# Varying a minibinder against a Barstar family protein

The target is a Barstar family protein from Gammaproteobacteria.

Target sequence: MDDPQQTWDDYYSRIKTRKVDEATMLWENMLKAGVSSETVFAMDFTHFCDLPEKLKELGKQLSENYELEFSHVDDKGYQFLSGTTRPYGNELSQVDFIGWVEFMCDVAQSYSCVFSSFTIESPELGLIWSNKDVESEKG

Starting binder sequence: NPFLSAEEEEALGAAALLPGETPVEQFERYRRHLRMAIEQYRKSGFADSTPGLKEALQDLAEVNKKLAQ

Modelled complex:
Amino acid sequence: MDDPQQTWDDYYSRIKTRKVDEATMLWENMLKAGVSSETVFAMDFTHFCDLPEKLKELGKQLSENYELEFSHVDDKGYQFLSGTTRPYGNELSQVDFIGWVEFMCDVAQSYSCVFSSFTIESPELGLIWSNKDVESEKG
Amino acid sequence: NPFLSAEEEEALGAAALLPGETPVEQFERYRRHLRMAIEQYRKSGFADSTPGLKEALQDLAEVNKKLAQ
């Protein structure tokens, strides 16, 4: 741990690898539950930052495609940005789902923020999946 | 991708930290992020043996040693 920029780069790389692994595991569970190429989905996500101005900038970029909500800044200086695709729904391939997760990791990093969590829902099936469902499992 | 704009799809895989922090400030911010990540794991009920939490705890110990120098 000698170079802080390399330390941050490694941290973001590990987050991205973990989120992609979680998304991959979720997709397998979704297939087992009856998801198909025609299933319509909605997605939700959270980002966090200890730099509220950077989180605000991230929100400005994301506001074009997502409905957003900011938490209050907590007593430790953290703030969360939550977002949703709702009420829009769309069909989604595994490649597109993974690409979306990768984008969320990358866009957070570009604003010095961190992609925290995501959910994907099929209203037709009445099922919701969260990356937290698989976080205890080794990739 | 049906959930990304064309501009967002072109941005995939391109990200960098913004400049303007000293090395000490970068390590201090890294420590704050590790503490938040640990708190989020614990609030969600994950045990310390959880791979991501165990890794974050190890990294926190290392950055604390770095900042103590």

All structures and binding effects described here, however plausible, are computed predictions rather than measurements.

## 1. Position 2

The first variant swaps P to L at position 2, where the binder's loop rests on target N90, L92 and D96. The calculation is indifferent, so the starting design remains the parent, the best design so far. Leucine reaches target M43, Y66 and W100, but the loop lets go of D96, probably an even trade.

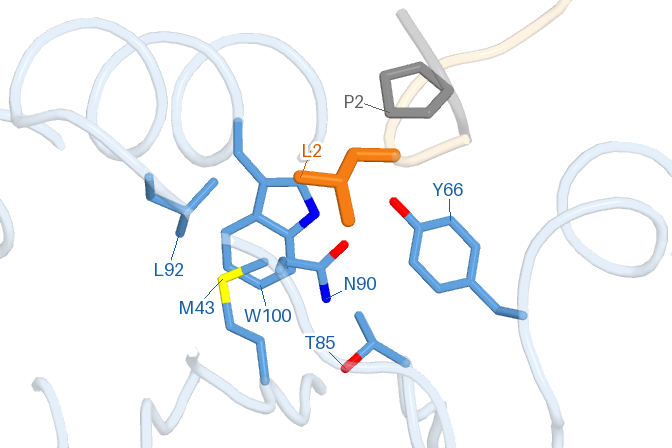
P to L at position 2, with the old binder overlaid on the new pose, the old side chain gray, the new one orange, and target M43, Y66, N90 and W100 blue. These views use one predicted model apiece and draw its polar contacts as dashes; the discussion ignores those that don't recur across predictions.

## 2. Positions 3, 16 and 51

This variant combines F to M at position 3, A to Y at position 16 and P to L at position 51. Binder F3 sits among target M43, T85, N90 and L92, A16 has no steady partner, and P51 meets target K138.

The combination is expected to hurt greatly and is dropped. No reliable pose emerges, so contacts cannot reveal which swap is responsible.

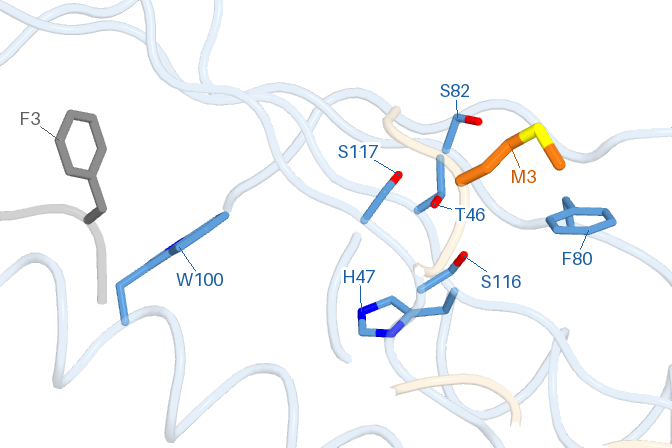
F to M at position 3, overlaid on the parent's pose, with target T46, H47, F80 and W100.

## 3. Positions 4, 11 and 66

Next come L to M at position 4, A to S at position 11 and K to N at position 66. Binder L4 lies against target W100 and F103, while A11 grazes target D106 and K66 grazes target M1 and D2.

The calculation strongly disfavors the set, and the parent stays. The variant cannot be placed with confidence, leaving the cause unclear.

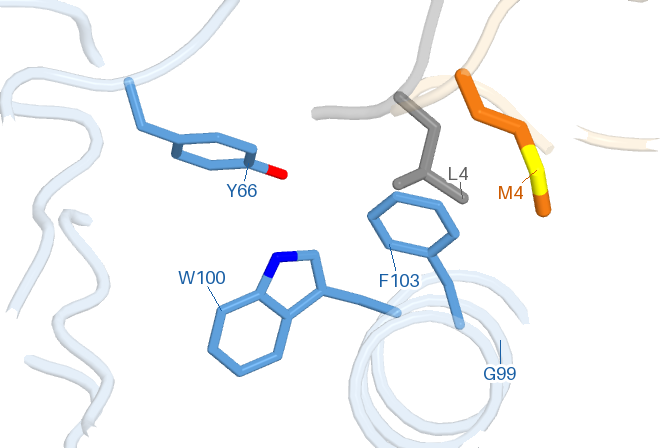
L to M at position 4, with target Y66, G99, W100 and F103.

## 4. Position 30

In the binder's first helix, the swap is Y to F at position 30. The tyrosine lies against target T7, W8 and Y11 and hydrogen bonds to R14.

This is expected to help, and the variant becomes the parent. Phenylalanine keeps the ring contacts without the R14 bond, while binder H33 and Y41 gain hydrogen bonds to target Y11 and E135, respectively. This largely aromatic patch may prefer a ring with no hydroxyl to pull out of water.

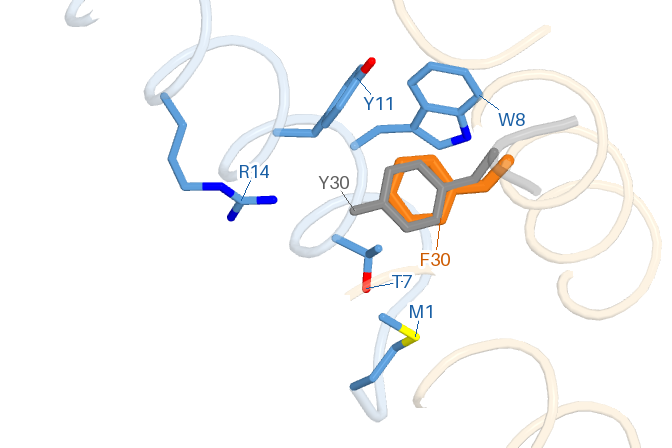
Y to F at position 30, with target T7, W8, Y11 and R14.

## 5. Position 29

Swapping R to H at position 29 replaces an arginine that leans on target W8. Predicted binding is little changed, and the parent is retained. Histidine keeps W8, touches target L51 and hydrogen bonds to D50, apparently an adequate substitute.

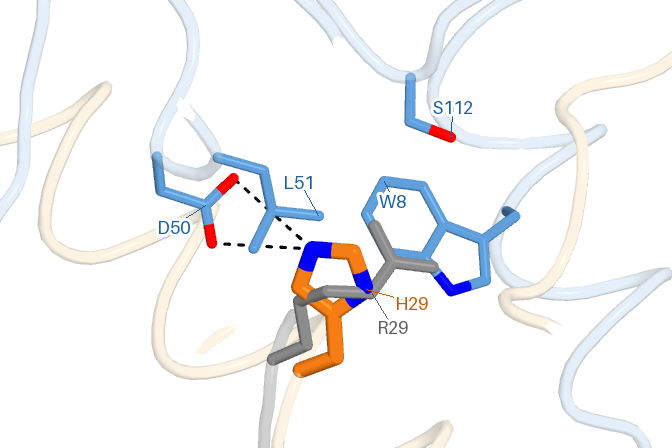
R to H at position 29, with target W8, D50 and L51.

## 6. Positions 33, 36 and 46

The swaps are H to D at position 33, M to W at position 36 and F to D at position 46. Binder H33 contacts target W8, Y11, F48 and V114; M36 contacts target F48, C49 and Y78; and F46 contacts target K132 and E135.

The variant is heavily disfavored by the calculation and set aside. Although tryptophan finds target K76 and F80, the new aspartates sit near target D50 and E135. Charge repulsion is a likely contributor.

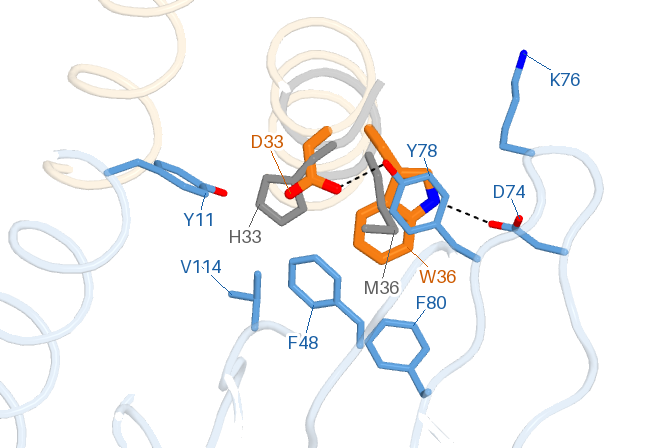
H to D at position 33 and M to W at position 36, with target Y11, F48, Y78 and F80.

## 7. Position 33

Here the only swap is H to F at position 33, whose histidine hydrogen bonds to target Y11. It is expected neither to help nor to hurt, and is not kept. Phenylalanine leaves Y11 but retains target W8, F48 and V114, while binder R29 gains a salt bridge to target D50 that may compensate.

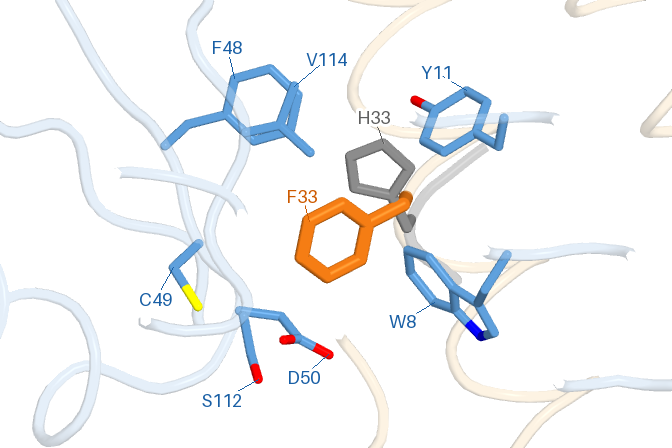
H to F at position 33, with target W8, Y11, F48 and D50.

## 8. Position 63

In the second helix, V to A at position 63 shortens a side chain touching target M1. The calculation disfavors this sharply, so valine stays. No dependable pose is found. One terminal contact hardly explains so large an effect; valine may also support the binder's own fold.

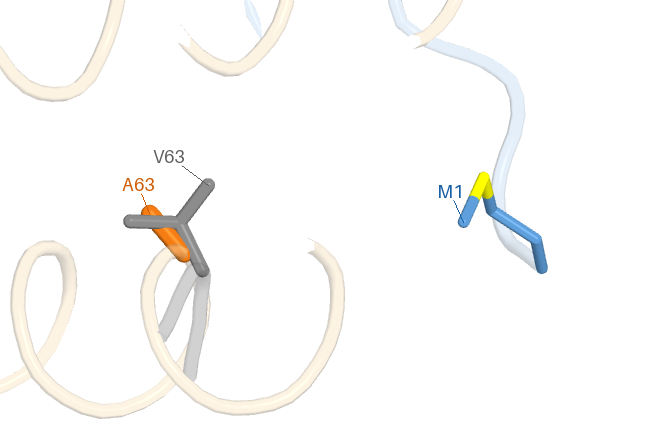
V to A at position 63, with target M1.

## 9. Positions 16, 46 and 62

This variant carries A to I at position 16, F to G at position 46 and E to V at position 62. In the parent, A16 touches target W8 and Y12, F46 touches target K132 and E135, and E62 touches target M1.

Together they are expected to hurt badly, and none is kept. Isoleucine meets target S110 instead, while glycine and valine have no lasting partners. Losing several anchors at once could explain the decline.

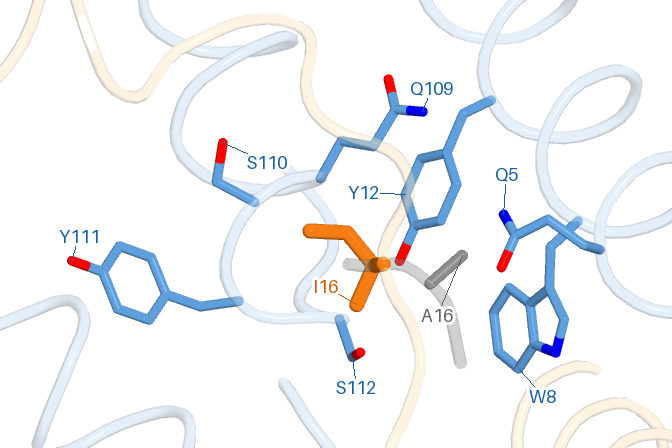
A to I at position 16, with target W8, Y12 and S110.

## 10. Positions 27, 29 and 37

The first helix receives F to W at position 27, R to H at position 29 and A to V at position 37. Binder F27 covers target M1, D3, P4 and T7, R29 meets target W8, and A37 only brushes target Y11 and F48.

The calculation favors this variant, making it the new parent. Tryptophan adds target D2, histidine keeps W8, and valine settles against F48. Since histidine alone was neutral, fuller packing at 27 or 37 is a plausible cause, though neither swap is isolated.

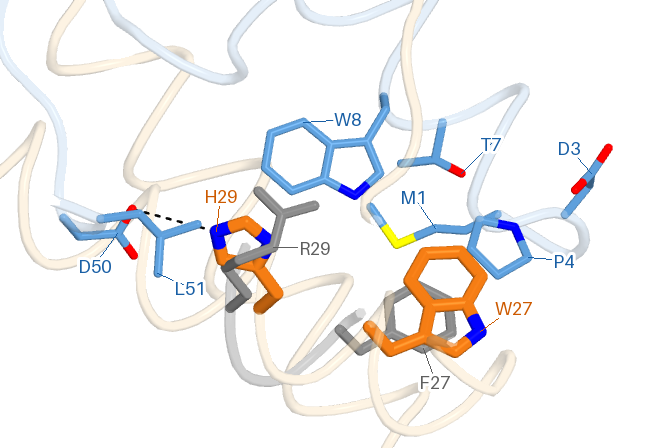
F to W at position 27 and R to H at position 29, with target M1, P4, T7 and W8.

## 11. Position 30

Swapping F to Y at position 30 returns the hydroxyl to the ring facing target T7, W8 and Y11. This is expected to hurt greatly, so phenylalanine remains. Tyrosine keeps those neighbors, but binder R32 loses contacts with target D50, and binder L34 leaves target Y11. As in variant 4, the hydroxyl seems poorly accommodated.

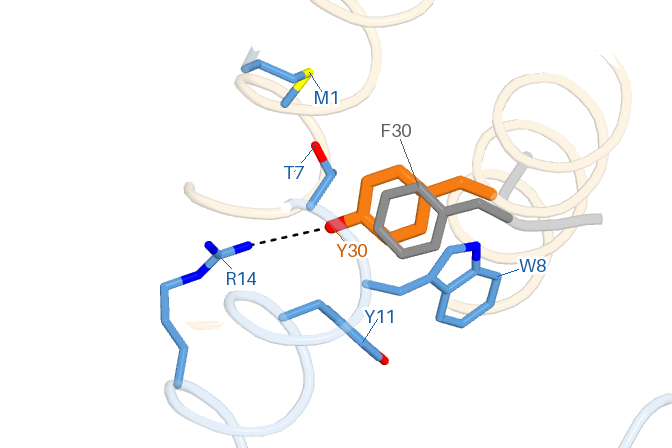
F to Y at position 30, with target T7, W8, Y11 and R14.

## 12. Position 37

The swap V to F at position 37 enlarges a side chain resting on target F48. The calculation has no clear preference, and valine stays. The ring also reaches target V114, but binder Q40 loses target F80, perhaps cancelling the gain.

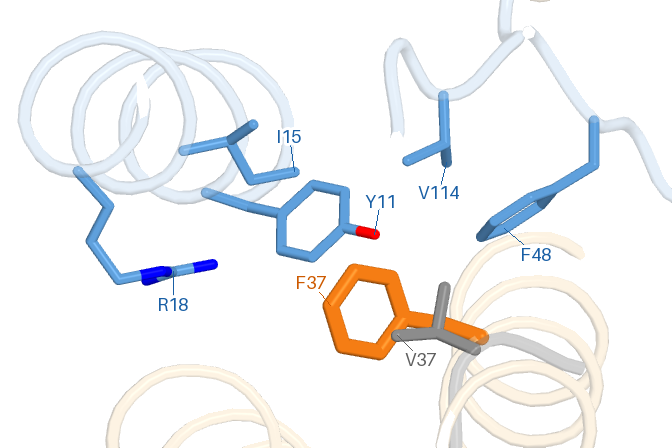
V to F at position 37, with target Y11, F48 and V114.

## 13. Positions 26, 34 and 35

The next swaps are Q to D at position 26, L to Q at position 34 and R to M at position 35. Binder Q26 touches target P4, L34 touches target Y11, and R35 skims target Y78.

Strongly disfavored by the calculation, the set is discarded. The binder shifts, its loop losing contacts with target Q5, L51 and D96. Aspartate only grazes P4 and W8, glutamine still meets Y11, and methionine has no steady partner. Added polarity on the helix's packing face may be to blame.

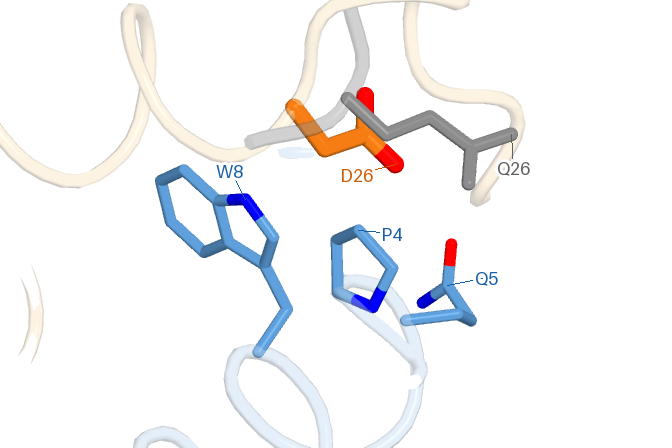
Q to D at position 26, with target P4, Q5 and W8.

## 14. Positions 1, 2 and 44

This variant joins N to S at position 1, P to L at position 2 and S to E at position 44. Binder N1 and P2 both contact target D96, P2 also meets target N90 and L92, and S44 brushes target K132.

Predicted binding holds level, so the parent stands. Glutamate forms a salt bridge with K132 and leucine's backbone bonds to target Y66, possibly offsetting the lost loop contacts.

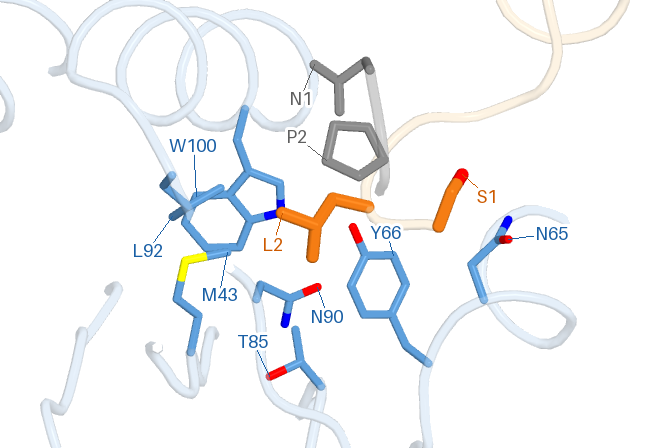
P to L at position 2 and N to S at position 1, with the old binder overlaid on the new pose beside target N65, Y66 and N90.

## 15. Positions 2, 9 and 26

Now P to L at position 2 accompanies E to R at position 9 and Q to A at position 26. Binder P2 lies on target N90, L92 and D96, E9 has no regular contact, and Q26 meets target P4.

The calculation sees little difference, and nothing carries forward. Leucine touches target M43 and N90, arginine reaches F103, and alanine keeps P4. Binder F3 gives up target M43 and L92, suggesting that packing is merely redistributed.

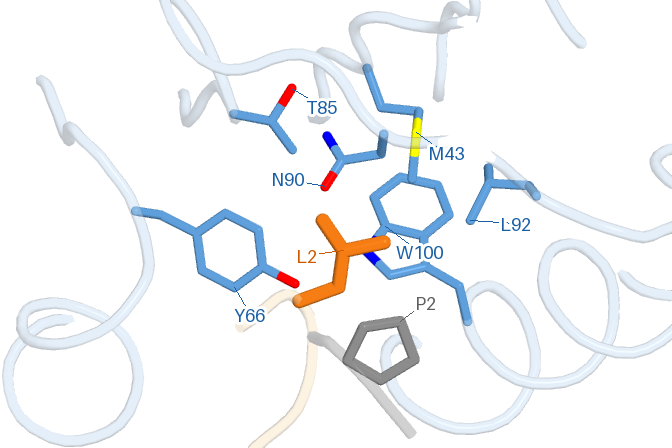
P to L at position 2, with the old binder overlaid on the new pose beside target M43, Y66 and N90.

## 16. Position 26

Tested alone, Q to A at position 26 trims the side chain beside target P4. No real effect is expected, and the parent is unchanged. Alanine still touches P4 and its backbone bonds to target W8, so glutamine's length appears dispensable.

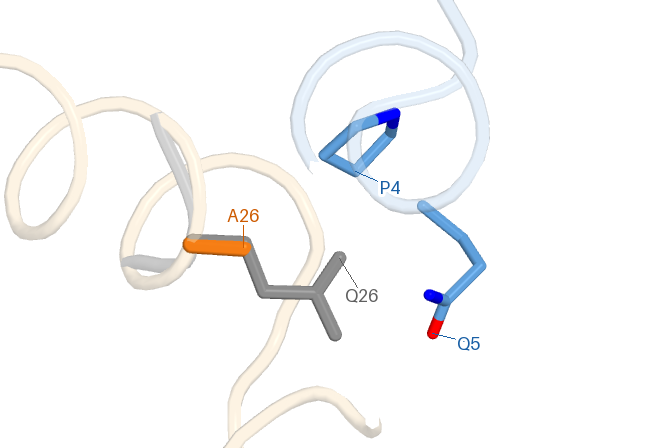
Q to A at position 26, with target P4 and Q5.

## 17. Positions 4, 32 and 37

The swaps are L to D at position 4, R to K at position 32 and V to A at position 37. Binder L4 contacts target W100 and F103, R32 forms a salt bridge with target D50 and bonds to the D50 and K76 backbones, and V37 meets target F48.

This is expected to hurt severely and is not adopted. Aspartate disengages from the aromatic patch, lysine loses the salt bridge and K76 bond, and alanine no longer reaches F48. Any of these losses could contribute.

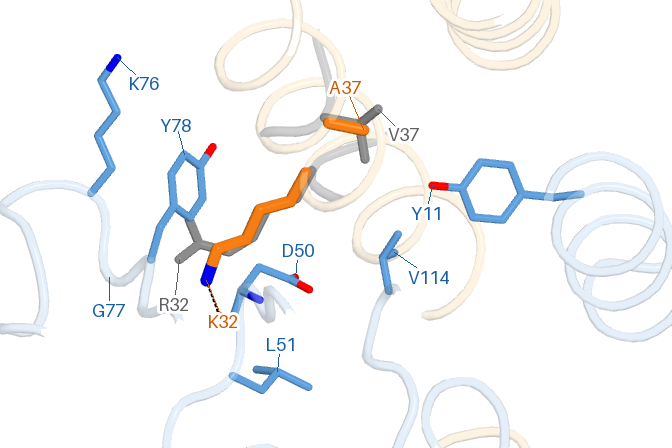
R to K at position 32 and V to A at position 37, with target Y11, D50, K76 and Y78.

## 18. Position 44

By itself, S to E at position 44 replaces a serine that scarcely reaches target K132. The calculation rates the two alike, and serine stays. A salt bridge to K132 forms, but the cost of shedding water from both charges may cancel its benefit.

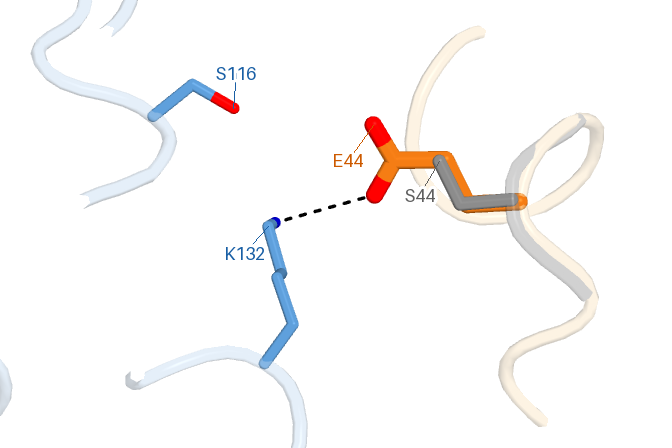
S to E at position 44, with target S116 and K132.

## 19. Position 33

The swap H to F at position 33 is tried in the current parent, where histidine touches target W8 and hydrogen bonds to Y11. It is disfavored by the calculation, so histidine stays.

Phenylalanine contacts target W8, Y11, C113 and V114 but cannot make the hydrogen bond. Binder R32 and V37 also lose contacts with target D50 and F48, respectively. The R29 that may have compensated in variant 7 is now absent, one possible reason the same swap fares differently.

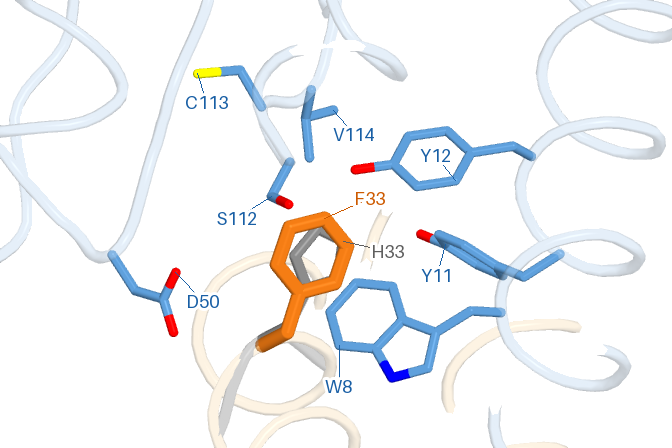
H to F at position 33, with target W8, Y11, C113 and V114.

## The final design and what the target wants

The best design is variant 10, which the calculation strongly favors over the start. It carries F to W at position 27, R to H at position 29, Y to F at position 30 and A to V at position 37.

Final binder sequence: NPFLSAEEEEALGAAALLPGETPVEQWEHFRRHLRMVIEQYRKSGFADSTPGLKEALQDLAEVNKKLAQ

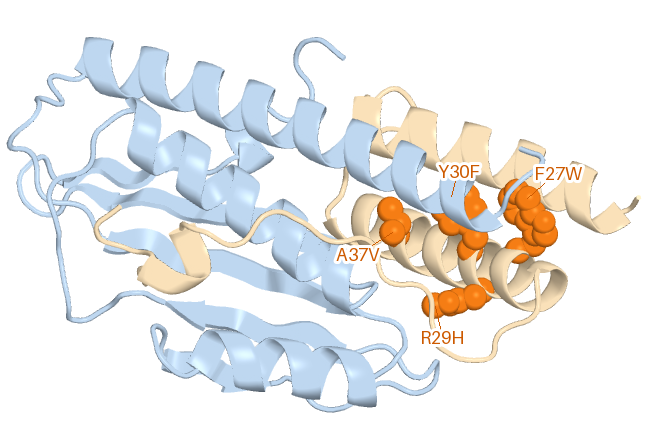
The final complex, with the target pale blue, the binder pale orange and side chains that differ from the start as orange spheres.

The predictions favor a first helix that presents aromatic and nonpolar side chains to target P4, T7, W8, Y11 and F48. The clearest preference is for phenylalanine over tyrosine at binder position 30. Binder W27, H29 and V37 are favored as a group, and position 37 also accepts phenylalanine. Histidine, which can bond to target Y11, is the safer choice at 33.

Around this core, the favored design keeps hydrophobic binder F3 against target M43 and L92, L4 against target W100 and F103, and F46 against target K132 and E135. Binder R32 pairs with target D50, and binder E55 and D59 with target R14. Binder position 2 tolerates leucine, 26 alanine and 44 glutamate, without predicted gain.

The predictions argue against shrinking binder V63 to alanine. They also caution, on the evidence of combined swaps only, against placing aspartate on the target's nonpolar patches or beside its acidic D50 and E135.